User: What is the target, and where does the binder sit?

Advisor: The target is an assimilatory sulfite reductase, possibly just one domain of it. A helical minibinder of 91 residues lies across its strands and loops, on a site mixing basic side chains, hydrophobic patches and exposed backbone. Every structure and outcome here comes from a prediction model, with no binding measured.

User: Here is the target: MVETMTRTNIPEKGAIIQRDMETFSISPHIPGGFVEPAMLRKIADVAEKYGARYVKITGAQRIAIIGIREEALDDAWAEFDDRSKAIGMTIRSIQMCPGTRACKKARQDSPGLGFALDEEFYGKPAPAKFKMGVSGCPNCCSDSWMKDLGFIGTEKGFNAVVGGKGGGTPKPGREIAEGLTAEQAVALARKVIAFYRENGKAPERLGATIERVGFEAFLKAVN

And the starting binder: QKIDLDDLVEIFLDYASGDESSFYKEAEKLADKYDEDSEEFMEAMIDIVQNFADYVDENDVDKSKEELREFLERLIRQIFKKHGKESLLDN

This is the structural model for those sequences.
Amino acid sequence: MVETMTRTNIPEKGAIIQRDMETFSISPHIPGGFVEPAMLRKIADVAEKYGARYVKITGAQRIAIIGIREEALDDAWAEFDDRSKAIGMTIRSIQMCPGTRACKKARQDSPGLGFALDEEFYGKPAPAKFKMGVSGCPNCCSDSWMKDLGFIGTEKGFNAVVGGKGGGTPKPGREIAEGLTAEQAVALARKVIAFYRENGKAPERLGATIERVGFEAFLKAVN
Amino acid sequence: QKIDLDDLVEIFLDYASGDESSFYKEAEKLADKYDEDSEEFMEAMIDIVQNFADYVDENDVDKSKEELREFLERLIRQIFKKHGKESLLDN
Repeated sequence: MVETMTRTNIPEKGAIIQRDMETFSISPHIPGGFVEPAMLRKIADVAEKYGARYVKITGAQRIAIIGIREEALDDAWAEFDDRSKAIGMTIRSIQMCPGTRACKKARQDSPGLGFALDEEFYGKPAPAKFKMGVSGCPNCCSDSWMKDLGFIGTEKGFNAVVGGKGGGTPKPGREIAEGLTAEQAVALARKVIAFYRENGKAPERLGATIERVGFEAFLKAVN
Repeated sequence: QKIDLDDLVEIFLDYASGDESSFYKEAEKLADKYDEDSEEFMEAMIDIVQNFADYVDENDVDKSKEELREFLERLIRQIFKKHGKESLLDN
């Protein structure tokens, strides 16, 4: 019997080991879940060409191509040009609702802020995964309360919340700012992420870092 | 003595369910009890967290505890092997 190869995630290839310990999942970056038809066709073509087990639309507003063998990873990624491959201890895809671009309840242009955050931060290193969400109104369709850094549109601007997380024991974030412009929200994100990079200890998420360092010290650092 | 694999699995299940603050305390207890090379042991534990968290995020599947336990058991063995810690695990 041939001993099986030891396989784990391959972060430099954006490849996530699957439960069979042989195949990988990859998720080409789709900013804000706004996908062009050509990209959608390319994802389908790559999935078929490289024998993917299935294609899954994920909660992170990406499309995962699941079941690609290790030797096919470089060729599969080559189909997507210079798309970022962020997994692991990085700033992840920014979740967005359509905002004022397509939702009549929206009070703010959540994609405008979301794309600005994506452009500046996606794929950059962090002590652990770092998730952001931008919702255009208090209905909070991007689950901003459950993100490390969330923004919620109101008539006055974006409110900011920090330290949220989902999972089996979800905890909502704490509000730290109200009525921000998109530019002010990006400036706040720089300070929050800088604080996290300076104080976080892998694999702590932002909320645990704030709890350990102290909420008042955190507020002082970002205000 | 050897680390009970079930004890390790529970640490990572608790982390994934949102109990992130206890991770270091539990991992340090195991390092102190079982492994004098605690720095490499902690690197292995963090490596497992990253691999497991990415798997859970990307697959977005029904998370029966039994299914996740099977994945974690395989993952822990592979990562401990990668870090030279496989001898610490029970058979």

What happens with binder Asp54 to Leu, in helix 3?

Advisor: This mutant is predicted to bind far worse, with no reliable placement on the target. Asp54 forms a salt bridge with target Arg92, hydrogen bonds to Asn9 and the Gly88 backbone, and rests against Ile16. Leucine cannot make the polar links, which probably explains the loss.

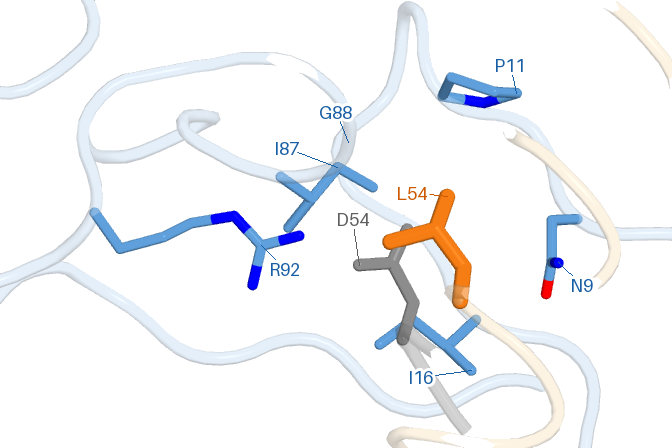
Binder Asp54 to Leu near target Asn9, Gly88 and Arg92, with the old side chain gray, the new one orange and target residues blue. Only one of the repeated predictions is pictured each time, with dashes for its possible hydrogen bonds; the discussion ignores those that don't recur across predictions.

User: And Gln50 to Met, on the same helix?

Advisor: It is predicted to bind better and becomes the best design so far. Gln50 lies against target Met89; methionine keeps that contact and also reaches Pro203. A flexible, nonpolar side chain plausibly suits these hydrophobic neighbours better than an amide does.

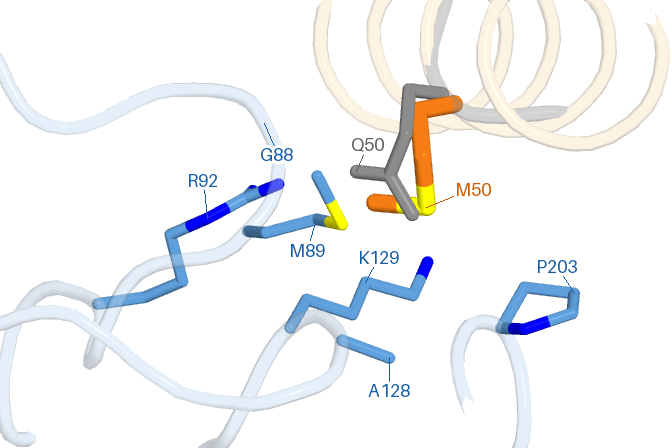
Gln50 to Met, with target Met89 and Pro203.

User: What about Tyr24 to Trp, in binder helix 2?

Advisor: Predicted binding is worse, so tyrosine stays. Tyr24 only grazes target Lys201 and Ala202, whereas tryptophan presses against Ala202 and Pro203. The added contact brings no benefit, and the contacts don't show why.

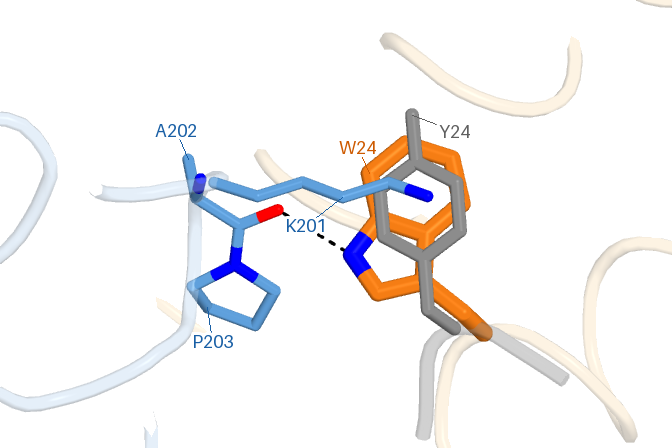
Tyr24 to Trp, beside target Lys201, Ala202 and Pro203.

User: How do Ser17 to Ala, in helix 1, and Tyr55 to Phe, in helix 3, fare together?

Advisor: The pair is predicted to bind worse and is dropped. Binder residue 17 hydrogen bonds to target Thr169 through its backbone, which alanine preserves. Phenylalanine still lies against target Gln18 and Arg19, but lacks the tyrosine's hydrogen bond to Arg19. That may be the cost, though neither swap is tested alone.

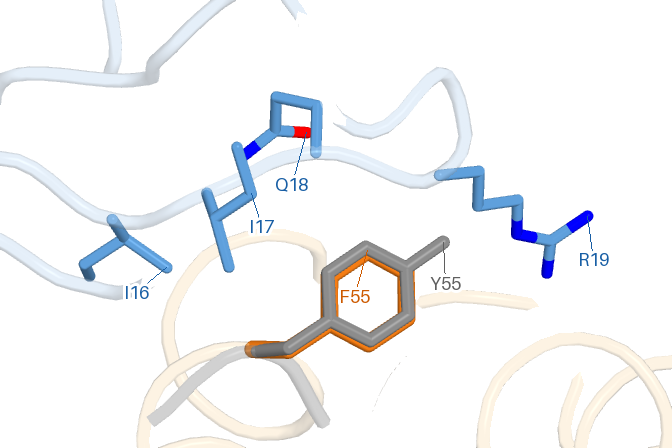
Tyr55 to Phe, with target Gln18 and Arg19.

User: What of Glu58 to Val, in helix 3, with Lys63 to Leu in the following loop?

Advisor: This mutant is predicted to bind better, and both swaps carry forward. Glu58 touches target Ile16, hydrogen bonds to Ser27 and pairs with Arg62; valine trades these for nonpolar contact with Ile66. Lys63 lies against target Arg19, while leucine has no lasting contact. Either the hydrophobic fit or the removal of a positive charge beside arginine could help.

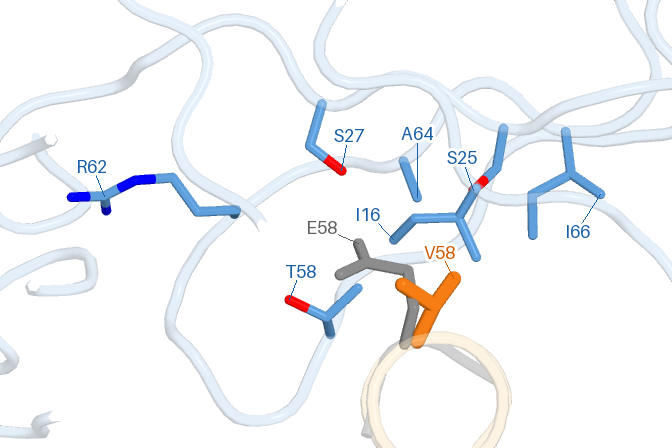
Glu58 to Val, among target Ile16, Ser27, Arg62 and Ile66.

User: And binder Asp57 to Ser, in helix 3?

Advisor: The model predicts worse binding, so aspartate stays. Asp57 forms salt bridges with target Arg92, Lys129 and Lys131, while serine merely brushes Thr58 and Arg92. This basic cluster appears to want a negative charge.

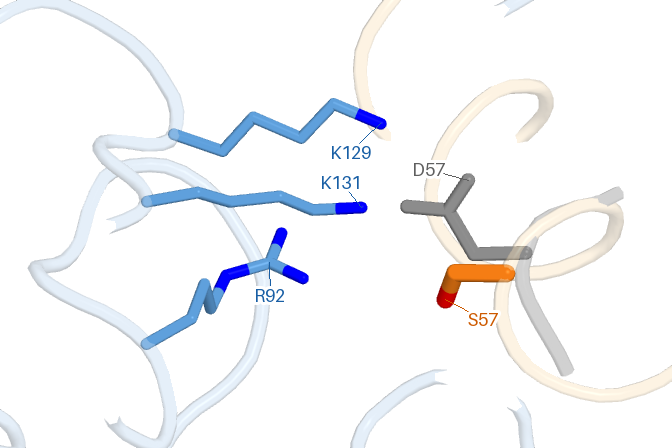
Asp57 to Ser, facing target Arg92, Lys129 and Lys131.

User: What about Ile46 to Lys, in helix 3, with Ile79 to Tyr, in helix 4?

Advisor: Together they are predicted to bind far worse, and the model cannot settle on a pose. In the best design so far, Ile46 sits against target Ala202 and Ile79 against Thr8. A long charged chain or a bulky ring might fit poorly there, but the blame cannot be divided.

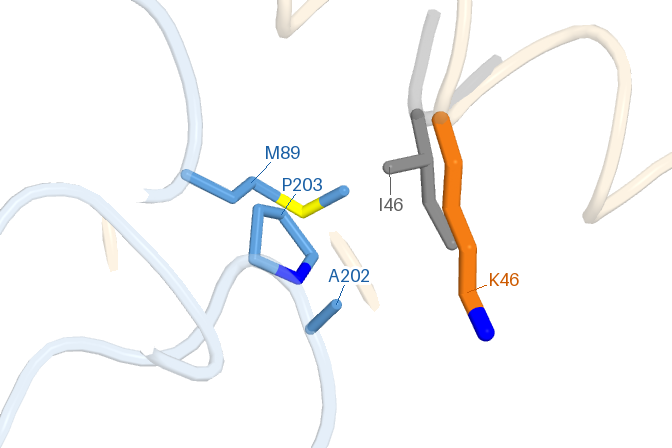
Ile46 to Lys, laid onto the earlier design's pose, near target Ala202 and Pro203.

User: And Tyr15 to Trp, in helix 1, with Asp57 to Thr?

Advisor: This pair is predicted to bind far worse. Tryptophan keeps the tyrosine's contact with target Pro203 but loses the hydrogen bond to its backbone. Threonine only skims target Lys129 and Lys131, with no salt bridges. The serine mutant suggests that losing this charge hurts, and the tryptophan may add to the damage.

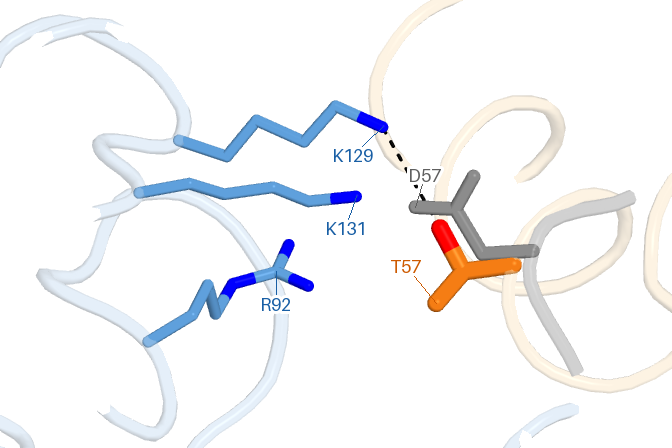
Asp57 to Thr, with target Arg92, Lys129 and Lys131.

User: How about Asp57 to Glu, with Lys81 to Arg in helix 4?

Advisor: Predicted binding is about the same, and neither swap is kept. Glutamate retains the salt bridges to target Arg92, Lys129 and Lys131, suggesting that charge matters more than length here. Binder residue 81 only grazes the target's N-terminal stretch, as lysine or as arginine.

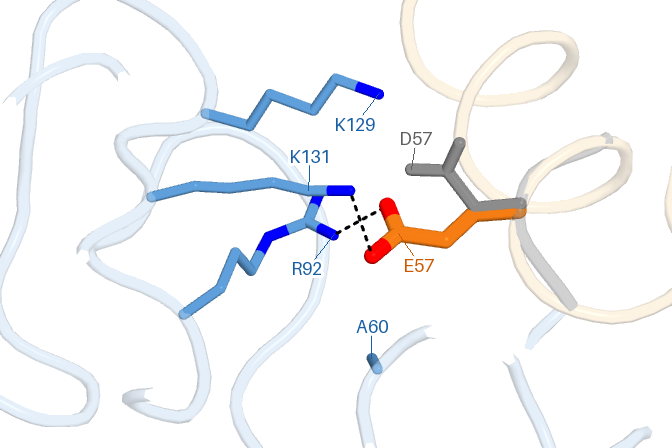
Asp57 to Glu, opposite target Arg92, Lys129 and Lys131.

User: What happens with Glu20 to Met, in helix 2, and Lys81 to Met?

Advisor: The mutant is predicted to bind far worse. Glu20 lies along target Arg205, whereas methionine contacts Pro203, and Met81 has no steady partner. Binder Tyr15 also loses its hold on Pro203, and Met50 its contact with Gly88. Met20 may disturb the arrangement around Pro203, though the two swaps aren't separated.

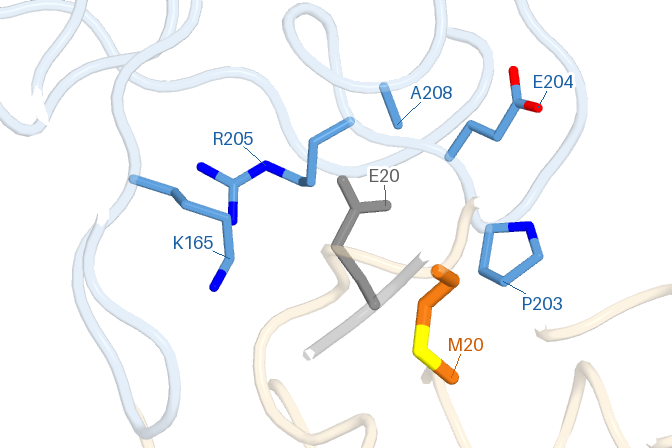
Glu20 to Met, near target Pro203 and Arg205.

User: And Tyr15 to Lys, with Gly18 to Ala in the loop after helix 1?

Advisor: Binding is predicted to be far worse, with no dependable pose. Lysine removes the ring and hydroxyl that engage target Pro203. Gly18 hydrogen bonds through its backbone to target Lys165 and Thr169, perhaps in a conformation that alanine resists. Either swap could be responsible.

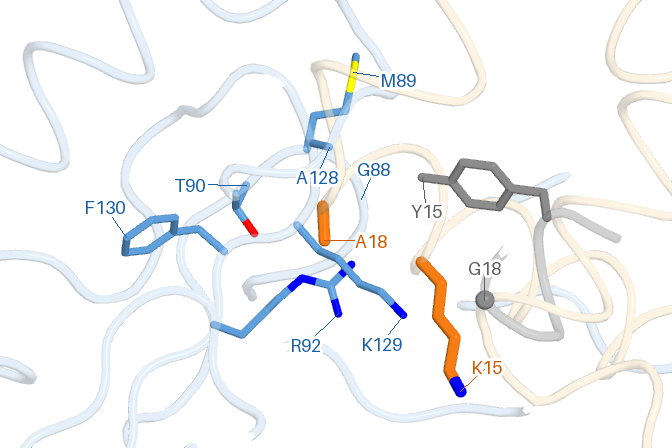
Tyr15 to Lys and Gly18 to Ala, laid onto the earlier design's pose, with target Met89, Arg92 and Lys129 among the residues drawn.

User: What about Leu5 to Val, in binder helix 1?

Advisor: Predicted binding is essentially unchanged, and leucine stays. Neither side chain makes lasting contact with the target, so a modest trim plausibly matters little.

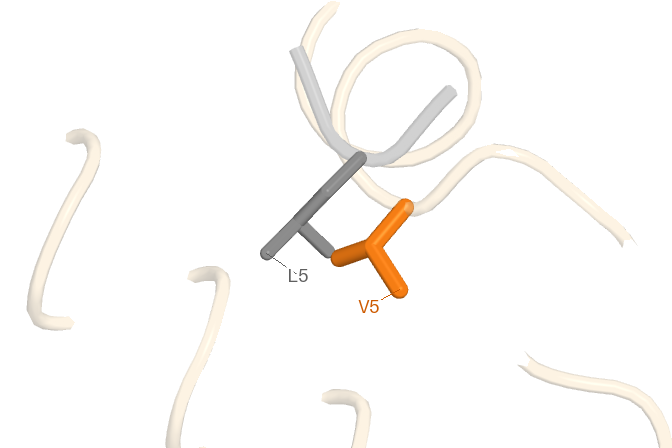
Leu5 to Val, with no target residue close enough to draw.

User: And Ser17 to Ala, combined with Arg74 to Pro and Gln78 to Asn in helix 4?

Advisor: This combination is predicted to bind better and becomes the best design so far. Ala17 keeps backbone hydrogen bonding to target Thr169, though not Gly168. Pro74 gives up the arginine's hydrogen bond to the target Arg19 backbone but stays against Met21. The shorter Asn78 leaves target Thr6 and Met21 to lie against Arg7 and hydrogen bond to its backbone. Binder Glu70 also gains a salt bridge with Arg19. Proline usually strains a helix, so helix 4 may be settling differently, but no swap can take sole credit.

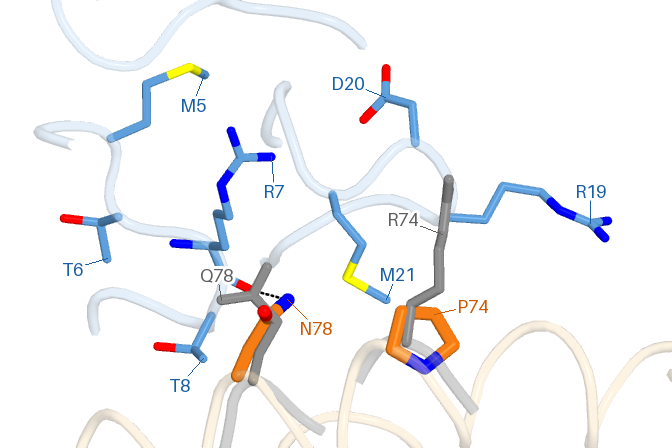
Gln78 to Asn and Arg74 to Pro, with target Arg7, Arg19 and Met21.

User: What does binder Ile46 to Thr do?

Advisor: It is predicted to bind about as well and is not adopted. Threonine keeps the contact with target Ala202, hydrogen bonds to its backbone and reaches Pro203. Meanwhile binder Glu20 loses Arg205, and Ala17 loses a hydrogen bond to Thr169, so gains and losses may cancel.

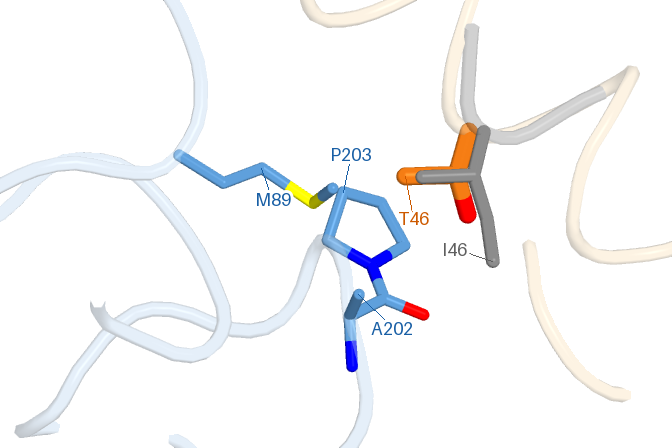
Ile46 to Thr, beside target Ala202 and Pro203.

User: And Ile46 to Thr with Val61 to Gly, in the loop after helix 3?

Advisor: These are predicted to bind better, and both are kept. Thr46 touches target Ala202 and Pro203, while binder residue 61 has no steady contact before or after. Its neighbours change, though: binder Asp60 gains contact with target Thr58 and a hydrogen bond to the Gly59 backbone, while binder Asn59 loses hydrogen bonds to target Gln18 and Tyr54. Since threonine alone makes little difference, glycine probably helps by letting the loop rearrange, possibly only alongside Thr46.

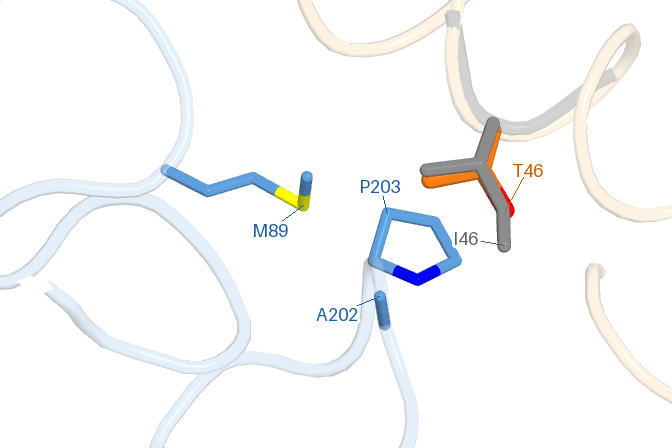
Ile46 to Thr, with target Met89, Ala202 and Pro203.

User: How about Phe23 to Trp, in helix 2?

Advisor: Worse binding is predicted, so phenylalanine stays. Both rings lie against target Pro203, but with tryptophan, binder Tyr15 loses its hydrogen bond there and Ala17 its bonds to Thr169, although Gly18 gains one. The larger ring may nudge its neighbours out of position.

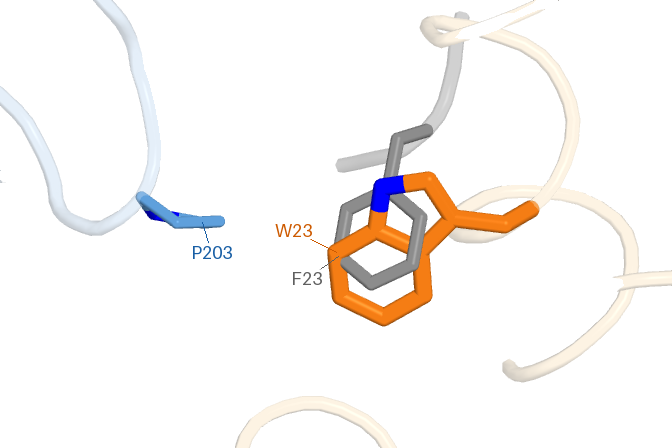
Phe23 to Trp, against target Pro203.

User: And binder Asp54 to Thr, Pro74 to Met and Asn78 to Trp?

Advisor: This mutant is predicted to bind far worse, with no trustworthy pose. Threonine cannot form the aspartate's salt bridge to target Arg92, methionine replaces the proline against Met21, and tryptophan puts bulk where asparagine meets the Arg7 backbone. The leucine mutant makes position 54 a likely culprit, but the others may contribute.

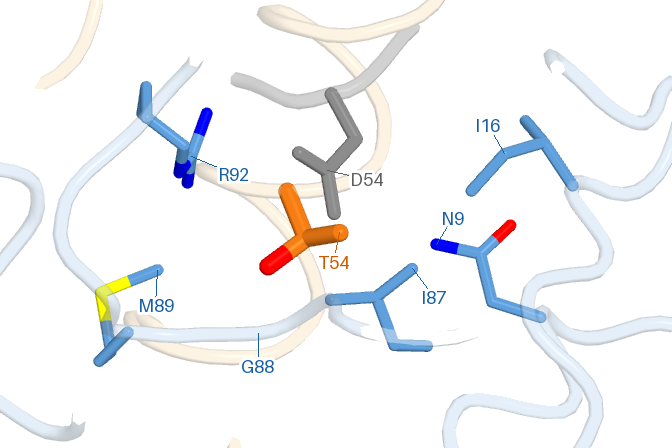
Asp54 to Thr, near target Asn9, Gly88 and Arg92.

User: Which design comes out best overall?

Advisor: The one carrying Ala17, Thr46, Met50, Val58, Gly61, Leu63, Pro74 and Asn78. It is predicted to bind far better than the start, with a confidently modelled interface.

Its sequence is: QKIDLDDLVEIFLDYAAGDESSFYKEAEKLADKYDEDSEEFMEAMTDIVMNFADYVDVNDGDLSKEELREFLEPLIRNIFKKHGKESLLDN

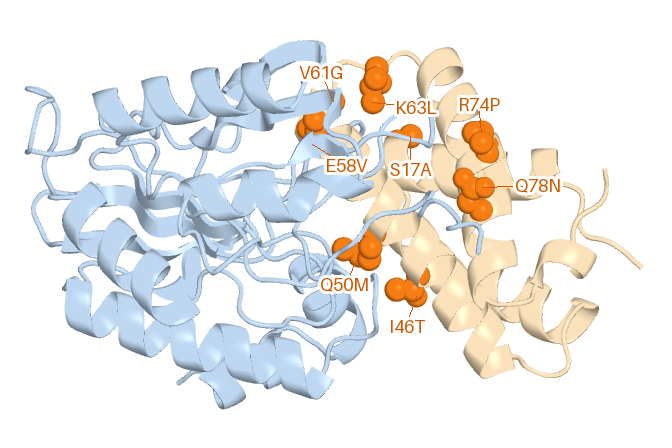
The final complex, with the target pale blue, the binder pale orange and side chains that differ from the start as orange spheres.

User: So what does this target want from a binder?

Advisor: The predictions favor acidic anchors on binder helix 3: Asp54 facing target Asn9, Gly88 and Arg92, and Asp57, or probably glutamate, facing Arg92, Lys129 and Lys131. Beside them, they favor nonpolar Met50 against target Met89. Around target Pro203, they favor keeping binder Tyr15, Phe23 and Tyr24, with threonine or isoleucine at 46.

Evidence from combined swaps is less certain. It supports binder Val58 against target Ile66, Tyr55 and Glu20 beside target Arg19 and Arg205, and compact Pro74 and Asn78 at target Met21 and Arg7. It also supports binder Gly18 near target Thr169 and a flexible Gly61.

The predictions argue against neutralizing either acidic anchor or enlarging the rings around Pro203 to tryptophan. Lysine at binder position 15 or 46 is also suspect, although each appears only alongside another swap.